# Reading a nanobody interface with Peptidase M15A

The target, Peptidase M15A: MTRLTDHFTLEELTQSETATRRRIDNTPSPAIVENLTRTAQTLEQVRALLCSRPVLVSSGYRSPALNTAVGGAANSAHMTGLAADFICPGFGSPLEICRKIAASNIPFDQLIQEGTWVHIGLAPGGQKARQQVLTANFGVGGTTYTNGIA

The starting nanobody: EVQLVESGGGVVQPGRSLRLSCAASGFDLDEQIMHWVRQAPGKGLEWIGYIKNRWAIGYNPSLKSLVTISRDDSTNTLYLQMNSLRAEDTAIYYCAKPDYTDADDGEPSYFKYWGKGTLVTVSS

The two are predicted to dock like this:
Amino acid sequence: MTRLTDHFTLEELTQSETATRRRIDNTPSPAIVENLTRTAQTLEQVRALLCSRPVLVSSGYRSPALNTAVGGAANSAHMTGLAADFICPGFGSPLEICRKIAASNIPFDQLIQEGTWVHIGLAPGGQKARQQVLTANFGVGGTTYTNGIA
Amino acid sequence: EVQLVESGGGVVQPGRSLRLSCAASGFDLDEQIMHWVRQAPGKGLEWIGYIKNRWAIGYNPSLKSLVTISRDDSTNTLYLQMNSLRAEDTAIYYCAKPDYTDADDGEPSYFKYWGKGTLVTVSS
């Protein structure tokens, strides 16, 4: 177990059942571990904002092979260790979580209300954060995204 | 090759329950966003809901009280449990998979892979 921060480990930010089952190497490079440490530090701010309730991460770093296997976008911030998908059921719904984060000073690049989970992404080093907020909409045509948290 | 095969349809009396299955091959369900969609005879498609994992399941609000989506990762099978079936639930039921599961740039995704469907007829 390698702790990145007080409440987040390298293992929980790199674990994947798909990687295990398909024997995909999801070991991050040292540069990715540095990015994951930034992501973990941001998740600590999120945790504090959400009344220190447990933040449950379902996806963190994805190697290129893993990203393909799970159908991730070609330019996904998960591939550089700069994104995490999570819930915090002890605090509230993804909608409530996203509204709280969007109103905060947490320096996210991208925040997406995904209906039943939250996606948070960070800007690469040396780039200005967009502070982009999106809502995913699911329907017969697939998934679309609108600006804002709804 | 991604394949989706639905099963469990048939004729069922109003008020009864039915569980549909979607057997997936060529990919693992457990980090995928999977959807159920249905089409009543002569009608357009109606979205039922999605599942990403056991904590991330969403439903069409008009159907939320009638359906439950689940999956079994050990058999790579997606399920749709339907309760208190009515005549208007007569439809072909499809499972569907988009081509990707997140959007760093807000680009929409569409259902790239569909099963052939399974017919549910709710009739006395």
């Amino acid at each position: 177990m390698t702790r990145l921060t007080d409440h987040f480990t390298l293992e929980e930010l790199t674990q994947s059942e798909t990687a295990t089952r398909r024997r995909i190497d999801n070991t991050p490079s040292p540069a990715i571990v540095e990015n994951l440490t930034r992501t973990a530090q941001t998740l600590e701010q999120v945790r504090a904002l959400l009344c220190s309730r447990p933040v449950l991460v379902s996806s963190g770093y994805r190697s290129p092979a893993l990203n393909t296997a799970v159908g991730g976008a070609a330019n996904s911030a998960h591939m550089t260790g700069l994104a995490a998908d999570f819930i915090c059921p002890g605090f509230g719904s993804p909608l409530e979580i996203c509204r709280k984060i969007a109103a905060s000073n947490i320096p996210f690049d991208q925040l997406i209300q995904e209906g039943t989970w939250v996606h948070i992404g960070l800007a690469p080093g040396g780039q200005k954060a967009r502070q982009q907020v999106l809502t995913a909409n699911f329907g017969v045509g697939g998934t679309t995204y609108t600006n804002g948290i709804a | 090759e991604v394949q989706l095969v639905e099963s469990g349809g048939g004729v069922v009396q109003p008020g009864r329950s039915l569980r549909l299955s979607c057997a997936a091959s060529g990919f693992d369900l457990d980090e995928q966003i999977m959807h159920w969609v249905r089409q009543a005879p002569g009608k357009g498609l109606e979205w039922i809901g999605y599942i990403k994992n056991r904590w991330a399941i969403g439903y069409n609000p008009s159907l939320k009280s009638l359906v439950t989506i689940s999956r079994d990762d050990s058999t790579n099978t997606l399920y749709l449990q339907m309760n208190s079936l009515r005549a208007e639930d007569t439809a072909i039921y499809y499972c569907a998979k988009p081509d990707y599961t997140d959007a760093d740039d807000g680009e929409p995704s569409y259902f790239k892979y569909w099963g052939k469907g399974t017919l549910v007829t709710v009739s006395s």

The site on the target includes a charged helix bearing Glu17, Arg21 and Arg22, a stretch around Val70, a region around Arg62, Asp85 and Trp117, and a glycine-rich segment from Phe138 to Tyr145. Numbering runs sequentially along each chain and follows no antibody scheme.

All structures and effects on binding described here come from computational prediction, not from experiment. Each design makes one replacement in the binder and is ranked against the current lead, initially the starting nanobody.

## CDR3 and CDR1 at the glycine-rich segment and the charged helix

What does Phe111Gly, which removes a CDR3 side chain, do to the binder?

Result: The design is predicted to bind far worse. Phe111 rests against the target's Val140 and Gly142, whereas the glycine design cannot be placed reliably. Lost contact surface and a more flexible backbone are plausible causes.

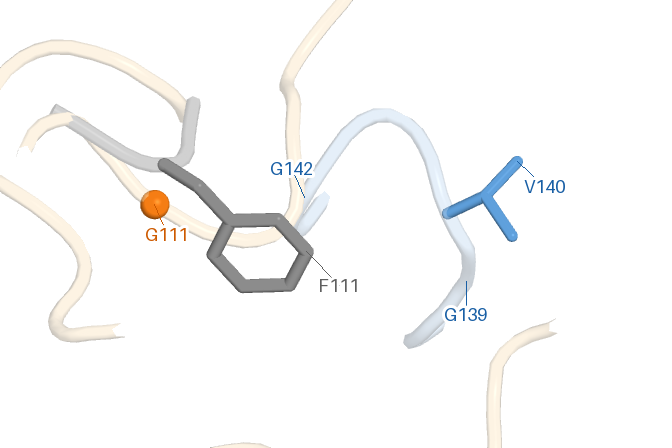
Phe111Gly is laid onto the lead's pose, with the old side chain gray, the replacement orange, and target residues Gly139, Val140 and Gly142 blue. Each close-up shows one of several predicted models, with close polar atoms joined by dashes; the text follows the consensus of the predictions, so the two can differ.

How does a charge reversal in CDR1, Glu31Arg, fare?

Result: It is predicted to weaken binding. Glu31 hydrogen-bonds to the target's Ser16 and the backbone of Glu17, and touches Val70. No dependable pose emerges with arginine, which is longer and probably cannot reproduce that fit.

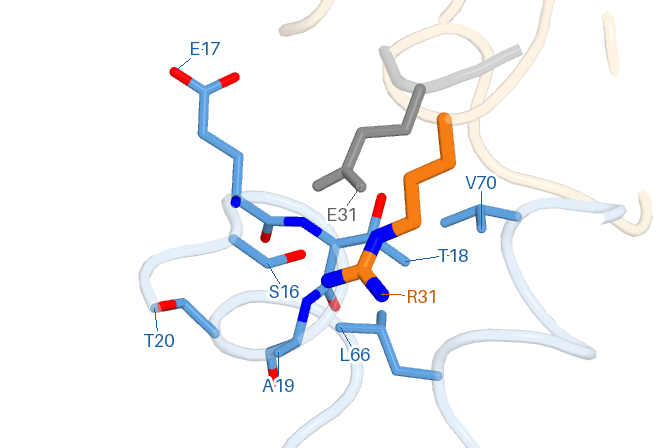
Glu31Arg is laid onto the lead's pose near target residues Ser16, Glu17 and Val70.

And a reversal next door, Asp30Lys?

Result: This is computed to be strongly unfavorable. Although Asp30 lies near the target's like-charged Glu17, it forms a salt bridge with Arg21 and a hydrogen bond with Thr18. The lysine design's placement is uncertain, but attraction to that arginine would presumably become repulsion.

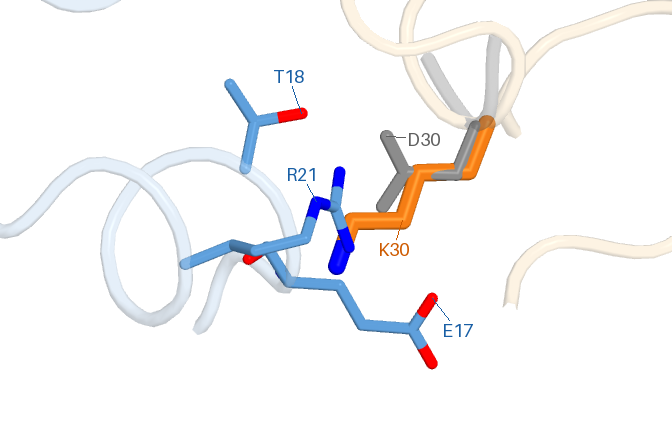
Asp30Lys is laid onto the lead's pose near target residues Glu17, Thr18 and Arg21.

What happens when Phe111Pro puts a rigid residue into CDR3?

Result: The design is predicted to bind worse. It has no trustworthy pose to compare with phenylalanine's packing against target Val140 and Gly142. Proline restricts the backbone and lacks an amide hydrogen, and either could matter.

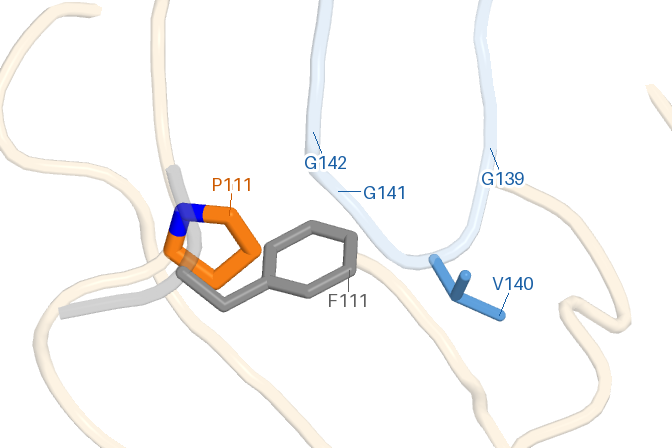
Phe111Pro is shown with target residues Gly139 to Gly142.

What about a larger ring there, Phe111Trp?

Result: Tryptophan is also computed to be unfavorable. Phenylalanine's fit against target Val140 and Gly142 again gives way to an uncertain arrangement, suggesting that extra bulk is hard to accommodate.

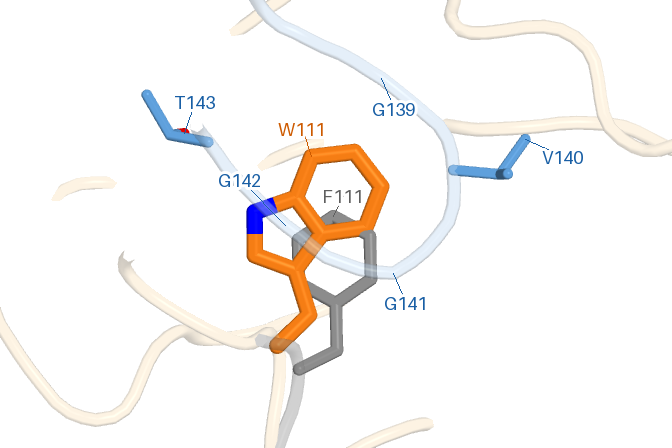
Phe111Trp is shown with target residues Gly139 to Thr143.

## CDR3 and CDR1 around the target's Arg62 and Val70

Does reversing a CDR3 charge with Asp99Lys matter?

Result: It is predicted to strengthen binding, and this design becomes the current lead. Neither residue touches the target consistently. Elsewhere, binder Ile33 and His35 gain packing against target Phe138, binder Tyr100 meets target Ala73, and binder Asp73 is no longer close to the like-charged target Glu17. The effect may be indirect, through how the binder's loops settle.

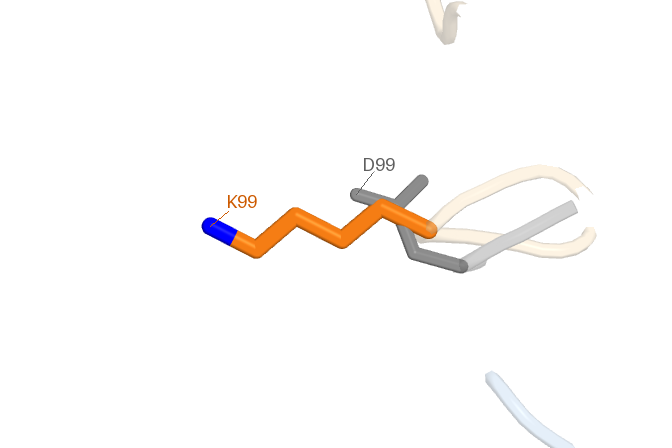
Asp99Lys is shown with no target residue near enough to draw.

With Lys99 carried forward, what does the shorter side chain of Glu31Ser do?

Result: The design is predicted to bind worse. In the current lead, Glu31 touches target Val70 and sits near the like-charged Glu17. Serine keeps that packing and hydrogen-bonds to the backbone of target Ala69, but binder Asp30 loses its hydrogen bond to target Thr18. A neighbor's loss may outweigh a local gain.

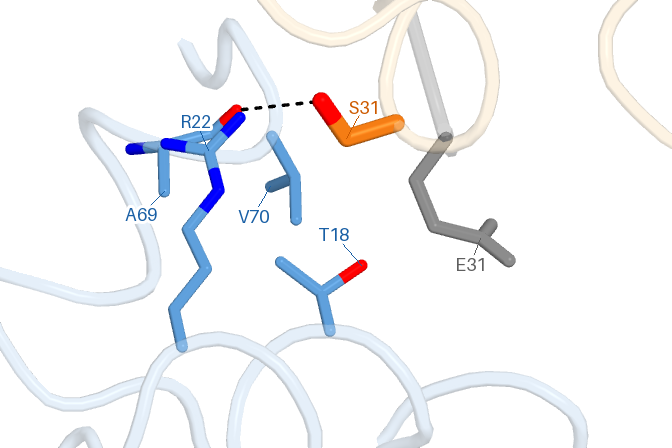
Glu31Ser is shown with target residues Thr18, Arg22, Ala69 and Val70.

How does removing a CDR3 charge with Asp102Ser turn out?

Result: It is predicted to weaken binding greatly. Asp102 forms a salt bridge with target Arg62 and a backbone hydrogen bond with target Ala73, despite lying near the target's Asp85. The serine design yields no reliable pose, plausibly because a neutral hydroxyl cannot replace the charge pairing.

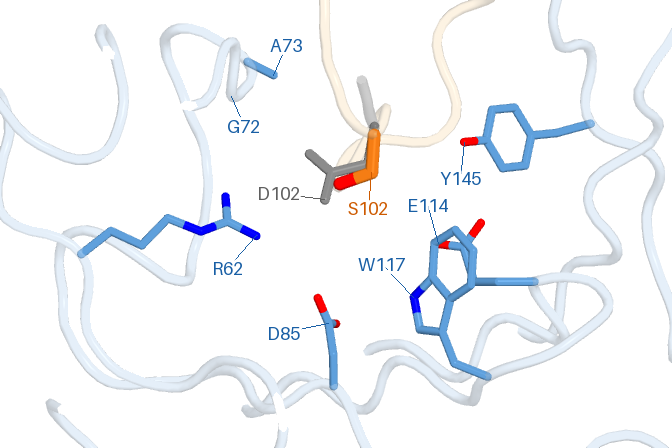
Asp102Ser is shown with target residues including Arg62, Ala73 and Asp85.

## CDR2 and CDR3 around the target's Trp117 and Thr144

What follows when Gly58Arg adds a long side chain to CDR2?

Result: The replacement is computed to be unfavorable. Gly58 only grazes target Thr116. Arginine reaches the target's Gly115, Thr116, Ala136 and Phe138 but merely brushes them, so it seems to add bulk and charge without finding a partner.

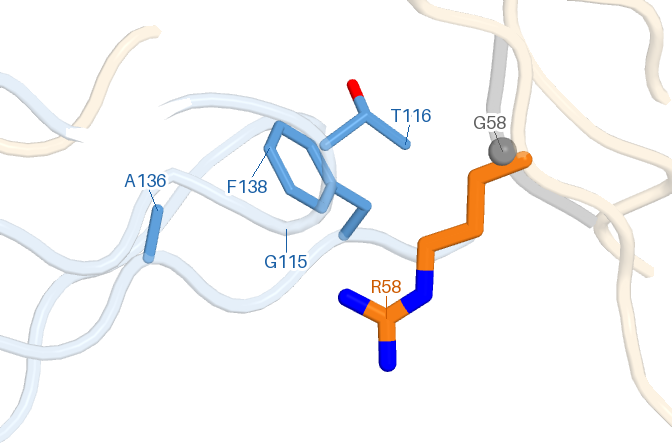
Gly58Arg is shown with target residues Gly115, Thr116, Ala136 and Phe138.

What does an aromatic ring in CDR3, through Pro108Tyr, bring?

Result: The design is predicted to bind about as well, so the lead stays. Pro108 skims target Thr143 and Thr144, while tyrosine lies against target Gly141 and Thr144 and hydrogen-bonds to the Gly141 backbone. Binder Glu31 also gains hydrogen bonds to target Ser16, Glu17 and Thr18. These added contacts leave the unchanged outcome unexplained.

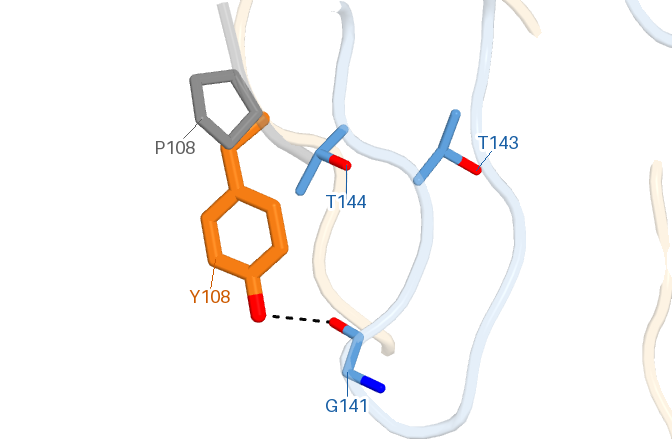
Pro108Tyr is shown with target residues Gly141, Thr143 and Thr144.

What if Lys52Leu trades a CDR2 charge for a hydrophobic side chain?

Result: The trade is computed to be roughly neutral and is not kept. Both residues lean on target Trp117. Leucine gives up a salt bridge with target Asp85 but removes a positive charge near target Arg62, and these effects may cancel. Binder Glu31 also gains hydrogen bonds to target Ser16 and Glu17.

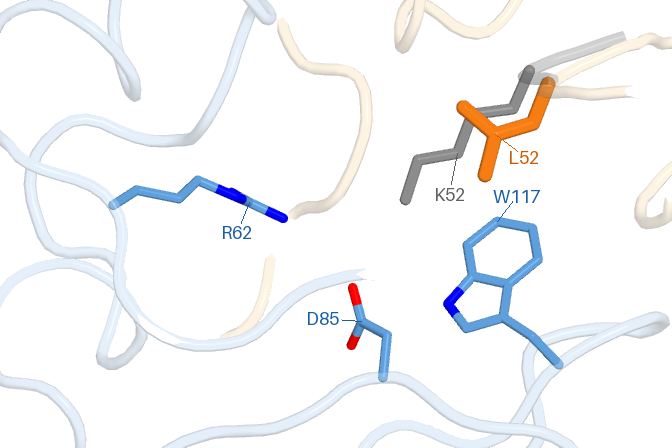
Lys52Leu is shown with target residues Arg62, Asp85 and Trp117.

How does the same pair of target charges receive Asp102Lys?

Result: This design is predicted to bind far worse. Aspartate's salt bridge with target Arg62 is no longer possible, and no convincing pose appears. Lysine might in principle pair with target Asp85, but together with serine it suggests that the acid's pairing with Arg62 matters more.

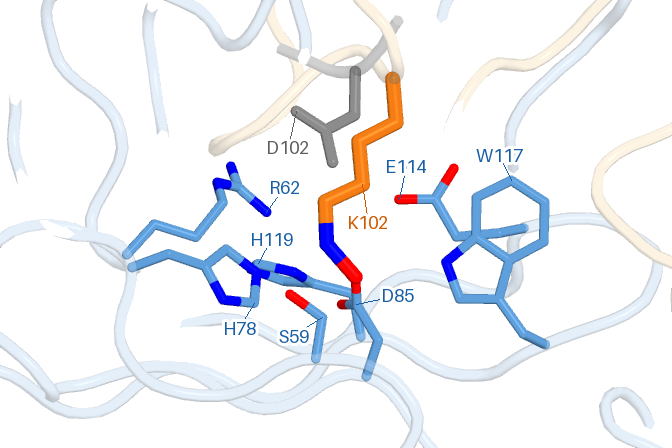
Asp102Lys is shown with target residues including Arg62, His78, Asp85 and Glu114.

## CDR1 along the target's helices

What is the effect of enlarging a CDR1 side chain with Gln32Tyr?

Result: It is predicted to weaken binding. Gln32 hydrogen-bonds to the backbone of target Ala69 and nestles against Val70. The tyrosine design's position is unresolved; a stiff ring may be unable to follow the backbone as a flexible amide does.

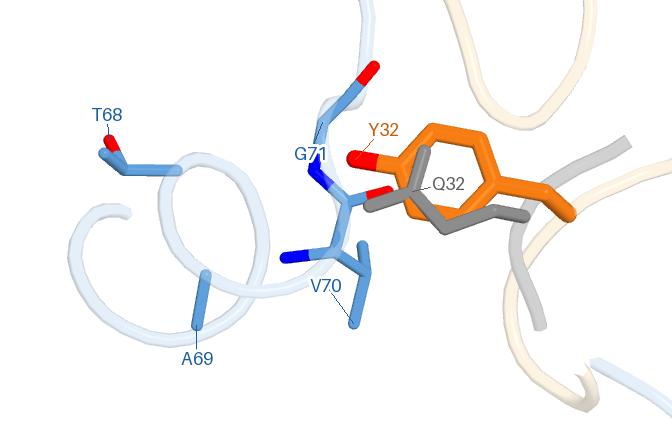
Gln32Tyr is shown with target residues Thr68 to Gly71.

And turning an acid into its amide, with Asp28Asn?

Result: The design is predicted to bind better and becomes the current lead. Asp28's salt bridge with target Arg22 gives way to simple packing, and binder Ala103 loses its packing against target Tyr145. The contacts do not explain the gain, but they caution against treating every salt bridge as essential.

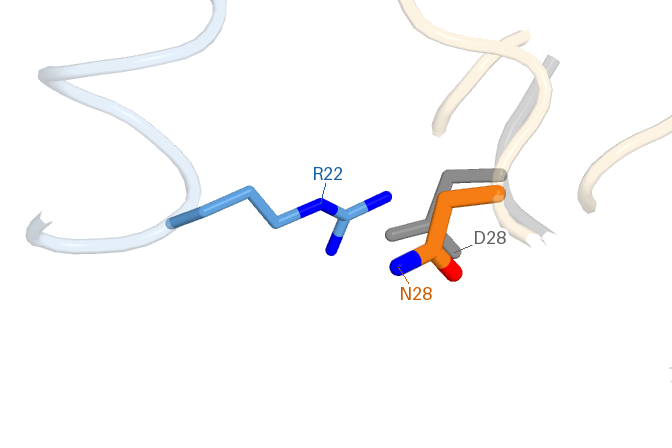
Asp28Asn is shown with target residue Arg22.

## CDR3 along the glycine-rich segment

With Asn28 and Lys99 in place, how does the polar replacement Phe111Gln fare?

Result: It is computed to be favorable and joins the current lead. Where phenylalanine rests on target Val140 and Gly142, glutamine hydrogen-bonds to the Val140 backbone, pairs its own backbone with Gly141, and lies against Gly141 and Gly142. Binder Val37 and Tyr100 gain packing against target Val140 and Gly72 respectively, while binder Tyr50 loses its packing against target Trp117.

A glycine-rich loop leaves its backbone accessible, which may suit a flexible amide better than glycine, proline or a bulky ring. Those other replacements were made in an earlier lead, however, so the comparison is imperfect.

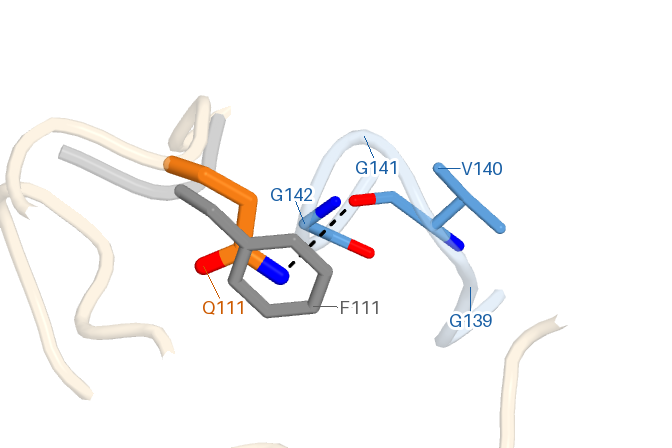
Phe111Gln is shown with target residues Gly139 to Gly142.

What does the added hydrophobic surface of Ser109Leu do?

Result: Predicted binding is about the same, and serine stays. Both residues make a backbone hydrogen bond with target Thr143. Leucine adds packing against target Thr143 and Tyr145, and binder Asn28 gains a hydrogen bond to target Arg22. Losses may offset this: binder Gln32 gives up packing against target Ala69, and binder Asp102 and Asp104 lose hydrogen bonds to target Ala73 and Ser76 respectively.

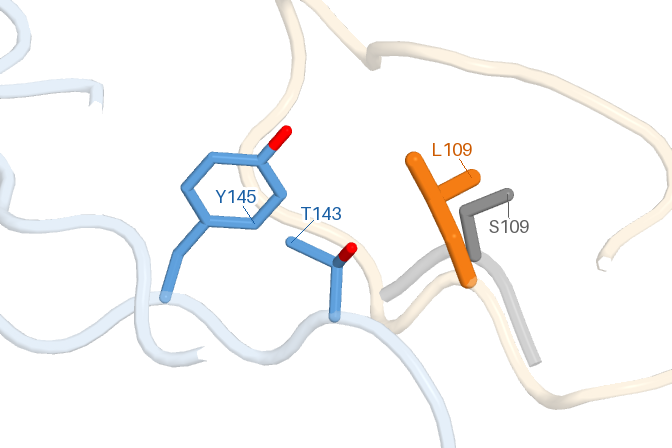
Ser109Leu is shown with target residues Thr143 and Tyr145.

What about exchanging the neighboring ring for a small amide, Tyr110Asn?

Result: The design is predicted to bind far worse. Tyr110 makes only glancing contact with target Gly141 and Thr144, yet the asparagine design has no reliable pose. Such light contact does not account for the loss; perhaps the ring supports the shape of CDR3.

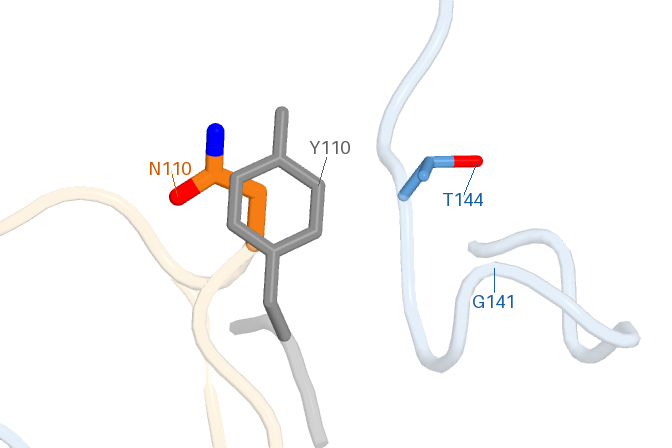
Tyr110Asn is shown with target residues Gly141 and Thr144.

## The whole interface

The best design in this ranked series carries Asp28Asn/Asp99Lys/Phe111Gln. It is predicted to bind far better than the start, with moderate confidence in its modelled interface.

Its sequence: EVQLVESGGGVVQPGRSLRLSCAASGFNLDEQIMHWVRQAPGKGLEWIGYIKNRWAIGYNPSLKSLVTISRDDSTNTLYLQMNSLRAEDTAIYYCAKPKYTDADDGEPSYQKYWGKGTLVTVSS

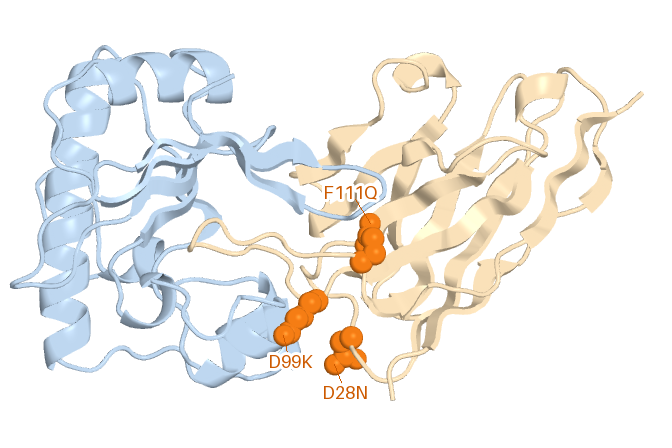
The whole complex shows the target in pale blue and the binder in pale orange, with side chains that differ from the start as orange spheres.

What, then, does this target want? The predictions favor aspartates at binder positions 30 and 102, the first facing target Arg21 and Arg22 and the second facing target Arg62. They favor glutamines at binder positions 32 and 111, where amides can reach the target's backbone near Ala69 and Val140. In the binder they also prefer glutamate at 31 and, for reasons the direct contacts leave open, asparagine at 28, lysine at 99 and tyrosine at 110. The modelled binder covers target Phe138 and Val140 with Ile33, His35, Val37, Leu45, Trp47 and Tyr50, though no design varies these.

The predictions argue against a positive charge at binder positions 30, 31, 58 or 102, serine at 31 or 102, tyrosine at 32, asparagine at 110, and glycine, proline or tryptophan at 111. Leucine at 52 or 109 and tyrosine at 108 are tolerated but bring no predicted gain.